Researcher: A tryptophan on one of the target's helices stands out at this site, with aspartates close by. The target is a DUF2188 domain-containing protein from Synechococcaceae: MTYTVISHDAWGSADVGSFASLEQAREVFQALQNDRWFLADGSVRGLSIVQQTSGSEPCTVERFSFPHT

The starting design is a 94-residue minibinder: SRMQARIYFNGKITVEELIEAVKEEISKNFGIDKDKLKVEEFYMYEYDGLLYASALLTFEDKDGKKRKIFVHGFANIPKEDESENYIDIIARLQ

Folding the sequences together gives this model.
């Protein structure tokens, strides 16, 4: 089971990273919401955490949308 | 434009080593001469087993316009089956 942080931007979706625990994924997820250069980019619309269990469909367990896109 | 890359390293990576690797990946993926890339700000820090990188790079394009590249990187705690350290970066050219 892994948790993947995904950024949603002007080009679609890009994996930020995959983590063994939800806690680690949430730390990255929150850090990006407060990162100076990530906020200044302007092309990033949102973030997701997706849980992947072996053999199952990915499940979105958390979402965040940036204001003003 | 957007690019993604995985940068591998042994042990700890220095800021200088990571900067050079990032510039190389940007050059390969965006076709920008490494010598034209200016690092305006580059942070690398570790917290609780995670490695973060955050950066702004600039260059002057062929029309004289200053362009910005926003870079972020994160390294996981090594997974059970991993043999090497790495950091996954995303770079976005504005």
């Amino acid at each position: 089971m892994t948790y993947t942080v995904i950024s949603h931007d002007a080009w679609g979706s890009a994996d930020v990273g995959s983590f063994a625990s939800l806690e680690q994924a949430r730390e990255v997820f929150q850090a990006l919401q407060n990162d100076r250069w990530f906020l200044a980019d302007g092309s990033v619309r949102g973030l997701s955490i997706v849980q992947q269990t072996s053999g199952s469909e990915p499940c979105t367990v958390e979402r965040f949308s940036f204001p003003h896109t | 434009s957007r690019m993604q890359a995985r940068i591998y390293f042994n042990g700890k990576i220095t800021v200088e080593e990571l900067i050079e690797a990032v510039k190389e990946e940007i050059s390969k993926n965006f076709g920008i001469d490494k010598d034209k890339l200016k690092v305006e700000e580059f942070y690398m820090y570790e917290y609780d087993g995670l490695l973060y990188a955050s950066a702004l790079l600039t260059f002057e394009d062929k029309d004289g316009k200053k362009r910005k590249i926003f870079v972020h990187g994160f390294a996981n705690i090594p997974k059970e089956d991993e043999s090497e350290n790495y950091i996954d970066i995303i770079a976005r050219l504005q």

Modeller: That tryptophan is the target's W37, and the binder's strands lie against it. All structures and outcomes here are computed predictions, not measurements. Each variant makes changes to the reference, meaning the best binder so far.

Researcher: Does the F70L variant retain, exceed or fall short of the starting design's binding?

Modeller: It is predicted to fall far short. On the binder's fourth strand, F70 rests against the target's W37, A40 and D41. With leucine the binder cannot be placed reliably, so blaming the missing ring is only an inference.

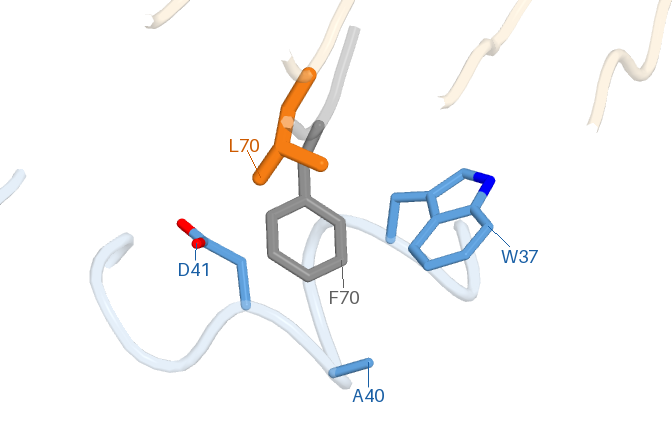
F70L near target W37, A40 and D41, with the old side chain gray, the new one orange and target residues blue. Each close-up shows one of several predicted models, with close polar atoms joined by dashes; only those that persist from model to model count as bonds in the text.

Researcher: Where does A55G land relative to the reference?

Modeller: Above it in the predictions, so it becomes the reference. Alanine and glycine at this third-strand position both only graze the target's W37, which leaves the gain unexplained.

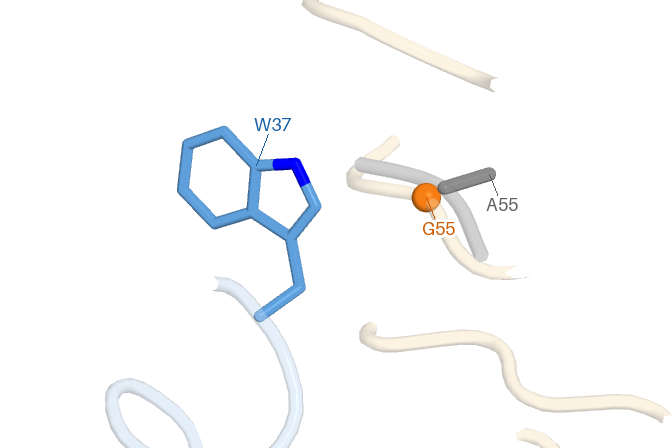
A55G beside target W37.

Researcher: Does R2K weaken or strengthen the association?

Modeller: It greatly weakens the modelled association. On the binder's first strand, R2 forms a salt bridge with target D9, lies against D9, W11 and A14, and hydrogen-bonds to the S13 backbone. Lysine keeps only the salt bridge, suggesting that charge alone cannot replace arginine's broad, flat tip.

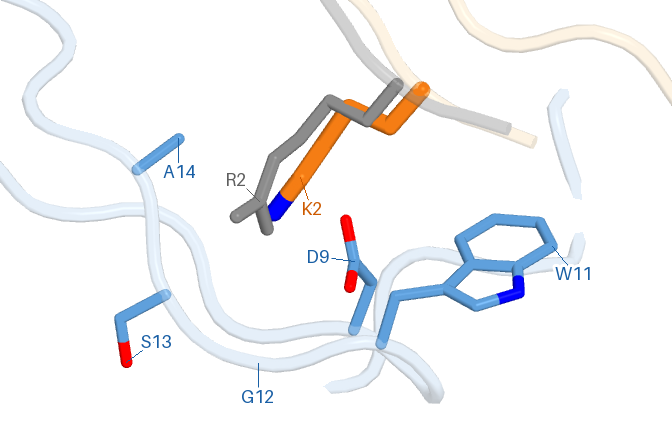
R2K near target D9, W11, S13 and A14.

Researcher: Do D48Y, F70W and Q94P together leave binding unchanged?

Modeller: No, predicted binding goes down. In a binder loop, Y48 replaces a like charge near target E27 with packing, while W70 keeps phenylalanine's partners. Proline at the binder's end loses glutamine's hydrogen bonds to target D41 and S43. That may be the cost, but no change is isolated.

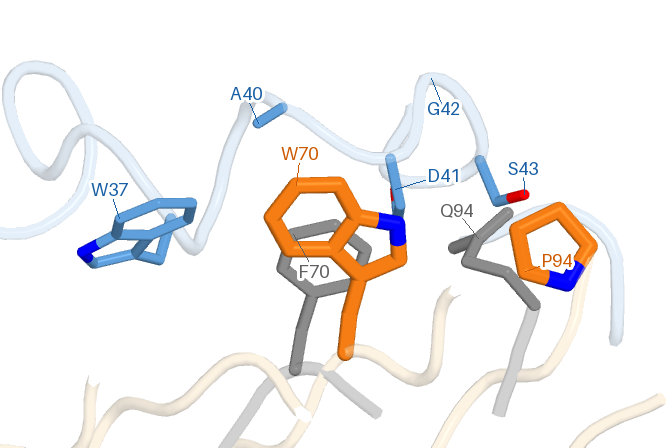
F70W and Q94P near target W37, A40, D41 and S43.

Researcher: Does Y52I with R92H match, exceed or fall short of the reference?

Modeller: It far exceeds it in predicted binding, and both changes carry forward. Binder position 52, on the third strand, shifts from target A31 to L32, a natural partner for isoleucine. On the fifth strand, H92 replaces arginine's salt bridges to target D9 and D41 with hydrogen bonds and still lies against W11. Either change, or both, could be responsible.

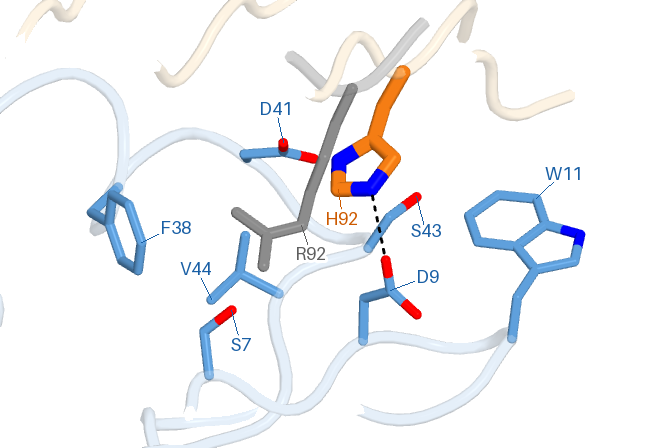
R92H among target S7, D9, W11, D41 and S43.

Researcher: Where does R2M with H92Y land?

Modeller: Far below the reference, as computed. Methionine still touches target W11 but cannot form the salt bridge to D9. Tyrosine keeps a hydrogen bond to target D9 and loses the one to D41. Each aspartate gives up a polar partner, which plausibly explains the drop.

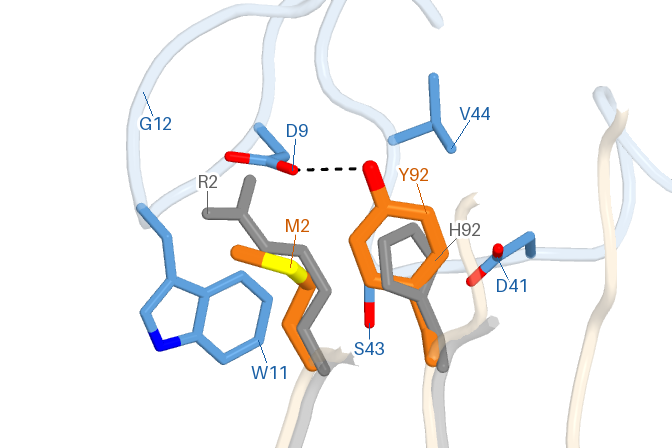
R2M and H92Y near target D9, W11 and D41.

Researcher: Do Y47L, D48V and I77N weaken or strengthen the association?

Modeller: They strengthen it in the predictions, making this the new reference. On the binder's second strand, L47 keeps contact with target E27 and V28 but lets go of A31. In the next loop, valine settles against target F19 and Q24, which aspartate hardly reached, so a nonpolar side chain may suit that patch. Binder loop position 77 has no lasting contact before or after. The credit belongs to the group.

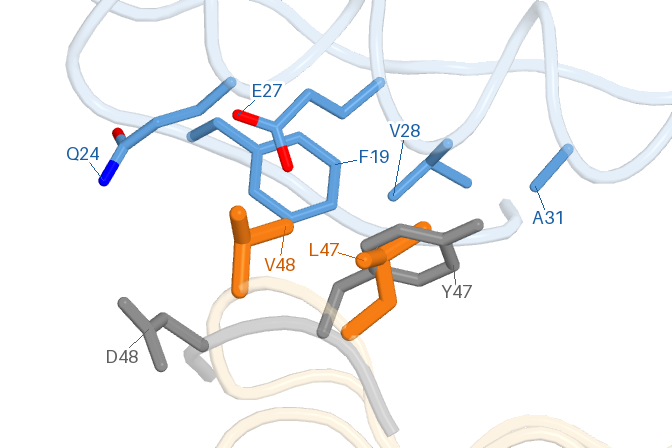
Y47L and D48V near target F19, Q24, E27 and V28.

Researcher: Does G55I leave binding unchanged?

Modeller: No, predicted binding drops sharply. Isoleucine also only grazes target W37, but the binder's E41 and S54 lose their hydrogen bonds to target W37 and D35, respectively. Bulk here may disturb how neighbouring residues sit, which would also fit glycine's advantage over alanine.

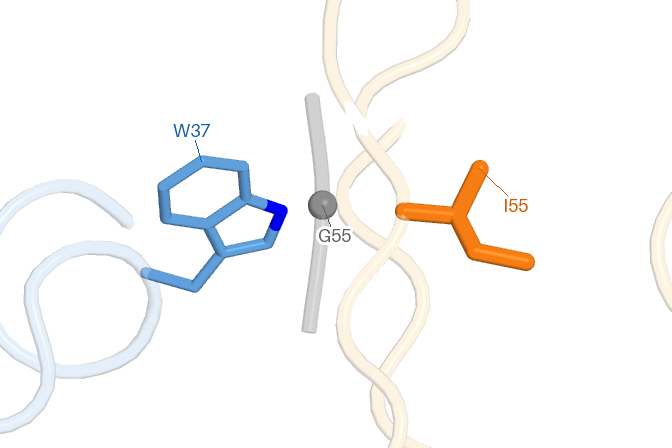
G55I beside target W37.

Researcher: Does the variant with R2L, G55S and F70L keep up with the reference, pass it or fall short?

Modeller: It is expected to fall far short. Binder L2 has no salt bridge to target D9, and L70 loses target A40. Serine hardly meets target W37, yet the same two neighbouring hydrogen bonds vanish as with G55I. Any of these could contribute.

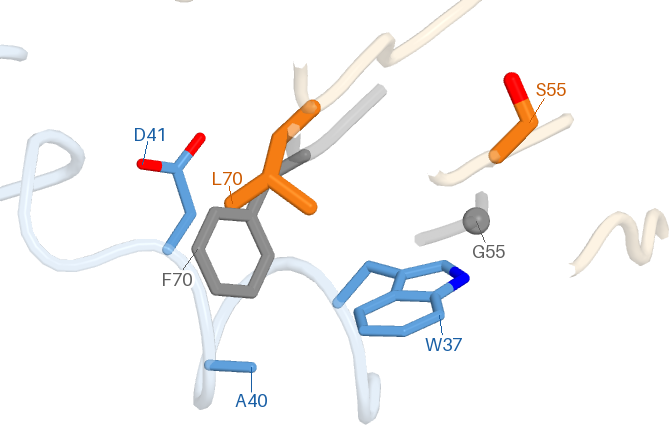
F70L and G55S near target W37, A40 and D41.

Researcher: Where does L56S land?

Modeller: On par in the predictions, so the reference keeps leucine. Serine at this third-strand position still contacts target W37, suggesting that a large nonpolar side chain is not essential there.

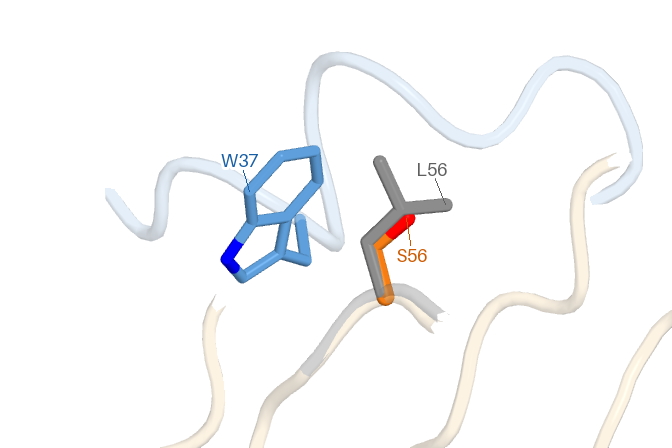
L56S beside target W37.

Researcher: Does H92L weaken or strengthen the association?

Modeller: It weakens the computed association. Leucine still fits against target D9, W11 and D41 but cannot hydrogen-bond to either aspartate. Histidine's polar ring nitrogens seem to matter beyond filling space.

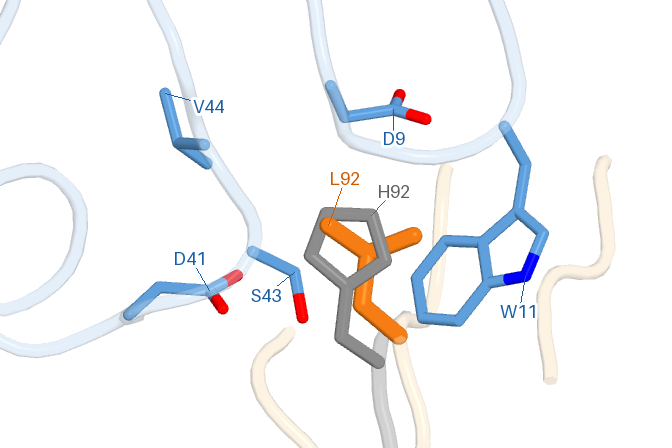
H92L near target D9, W11 and D41.

Researcher: Is binding unchanged by E41D, Y43E and L56F?

Modeller: No, it is predicted to fall steeply. On the binder's second strand, aspartate at 41 keeps the salt bridge to target R36 and hydrogen bonding to W37. Binder E43 loses tyrosine's hydrogen bond to target D35 and may repel that acid. Binder F56 reaches beyond target W37 to A40 and D41, while binder F70 loses A40, which hints at crowding. These effects cannot be separated.

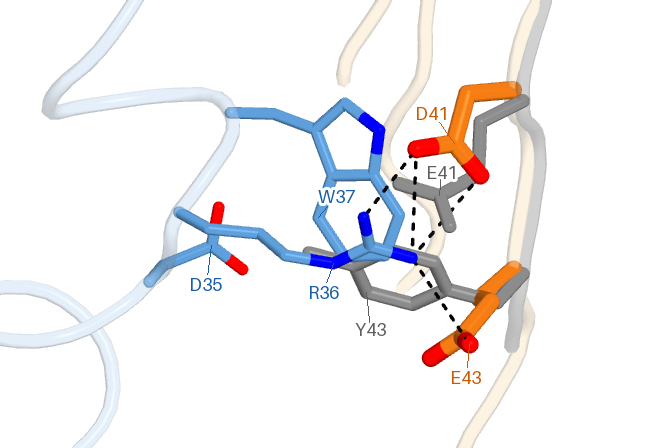
E41D and Y43E near target D35, R36 and W37.

Researcher: Does H72M with H92N retain, exceed or fall short of the reference's binding?

Modeller: It falls short, as modelled. On the binder's fourth strand, M72 stays against target F38 but loses histidine's hydrogen bond to D41. Binder N92 hydrogen-bonds to target D41 and S43 but no longer to D9. Poorer pairing with those acids is a possible cause.

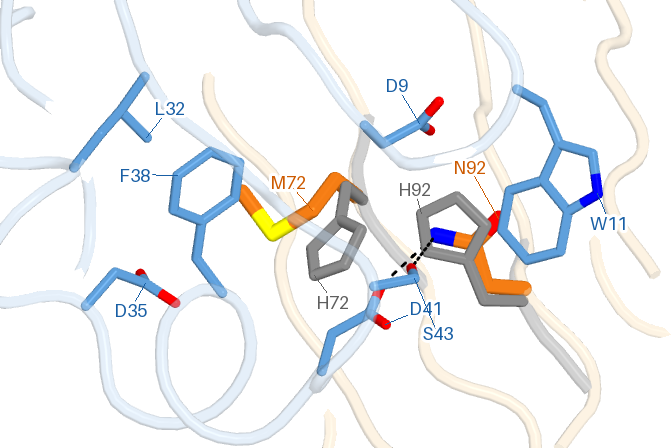
H72M and H92N near target D9, F38, D41 and S43.

Researcher: Where does the combination of Y45R, L50V and H92Y land?

Modeller: Far below the reference in predicted binding. On the binder's second strand, R45 swaps a hydrogen bond to target D35 for a salt bridge. On the third, the shorter V50 keeps target F19 but loses V16 and V28. Binder Y92 again lacks the hydrogen bond to target D41. The losses apparently outweigh any benefit from the new charge pair.

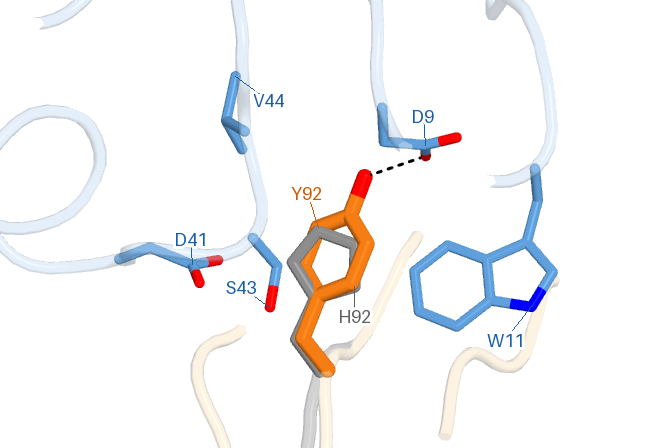
H92Y near target D9, W11, D41 and V44.

Researcher: Do G55I, N76A and I90F weaken or strengthen the association?

Modeller: They are predicted to weaken it greatly. On the binder's fifth strand, F90 rests on target S7 and A14, where isoleucine made only glancing contact. Fourth-strand A76 loses a faint touch on target S18. Binder I55 has no lasting contact, and the neighbouring hydrogen bonds to target W37 and D35 disappear again. Given its result alone, G55I could be enough to explain this.

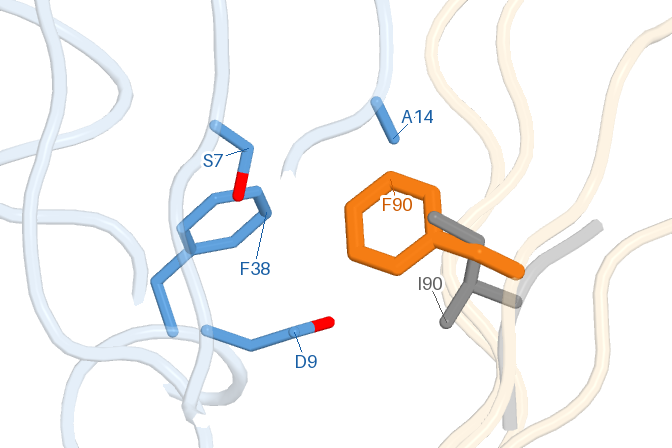
I90F near target S7, D9 and A14.

Researcher: Does L47I with F70L leave binding unchanged?

Modeller: Yes, predicted binding is about the same, and the reference stays. Binder I47 keeps target E27 and V28, while L70 keeps target W37 and D41 but loses A40. Since F70L is so damaging in the starting design, its cost seems to depend on the rest of the binder.

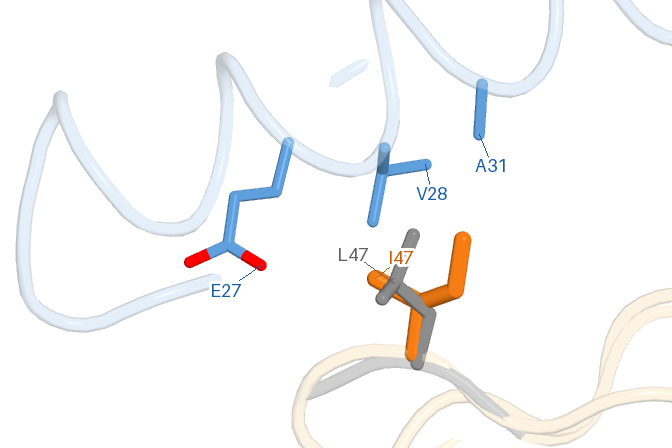
L47I near target E27, V28 and A31.

Researcher: Does L47A with F74V match, exceed or fall short of the reference?

Modeller: It falls far short in the predictions. Alanine no longer reaches target E27 and V28. On the binder's fourth strand, V74 keeps target V16 but exchanges L32 and F38 for F19 and V28, and binder V48 loses its packing too. Shrinking both side chains probably leaves this largely nonpolar surface poorly covered.

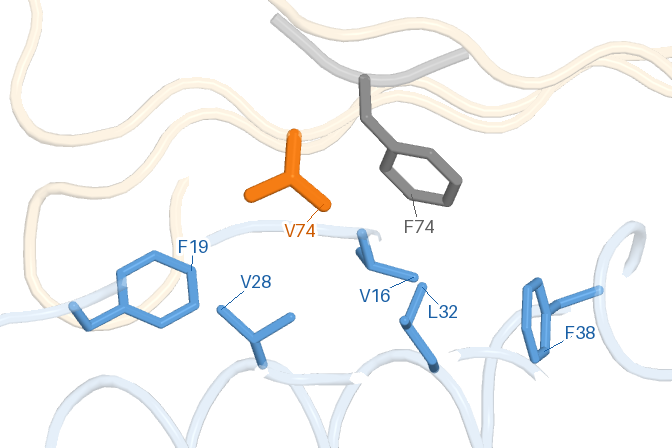
F74V among target V16, F19, V28, L32 and F38.

Researcher: Where does the variant with R2S, F70V and H92R land?

Modeller: Far below the reference, as computed. Serine touches target W11 but loses the salt bridge to D9, and valine loses target A40. Binder R92 forms salt bridges with target D9 and D41 but lacks histidine's contacts with W11 and S43. Those charge pairs apparently cannot make up for the combined losses.

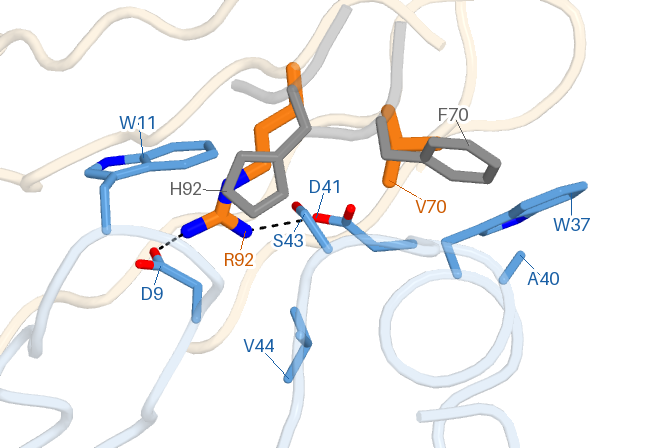
H92R and F70V near target D9, W11, W37, A40 and D41.

Researcher: Which design comes out best overall?

Modeller: The one carrying Y47L, D48V, Y52I, A55G, I77N and R92H. It is predicted to bind far better than the start, and its interface is modelled with confidence. Its sequence is: SRMQARIYFNGKITVEELIEAVKEEISKNFGIDKDKLKVEEFYMYELVGLLIASGLLTFEDKDGKKRKIFVHGFANNPKEDESENYIDIIAHLQ

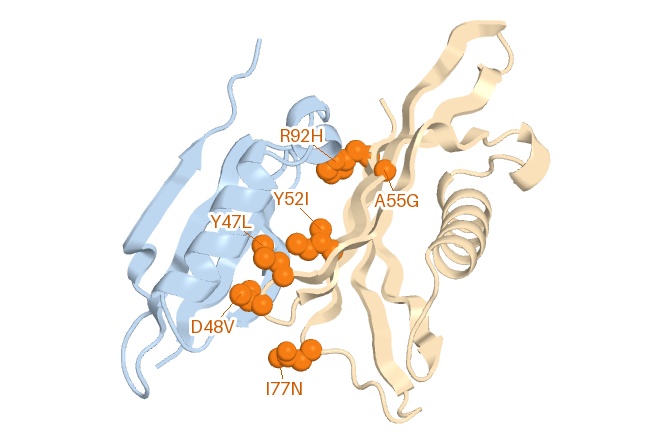
The whole final complex, with the target pale blue, the binder pale orange and side chains that differ from the start as orange spheres.

Researcher: What does this target want from a binder?

Modeller: Around the target's D9, W11 and D41, the predictions favor side chains that both pack and make polar bonds: arginine at binder position 2 and histidine at 92, supported by histidine at 72 and glutamine at 94. Over the target's V16, F19, V28 and L32, they favor nonpolar side chains with enough reach, namely the binder's L47, V48, L50, I52 and F74, although that evidence comes from grouped changes.

Around the target's D35, R36 and W37, the favored binder offers an acid at 41, hydrogen-bonding hydroxyls at 43, 45 and 54, phenylalanine at 70 and glycine at 55. Binder position 56 tolerates serine, and 70 accepts leucine only in some settings. The predictions argue against bulk at 55, replacing arginine at 2 even with lysine, and a purely nonpolar residue at 92. With less certainty, they also disfavor an acid at 43 and smaller side chains at 50 and 74, or alanine at 47.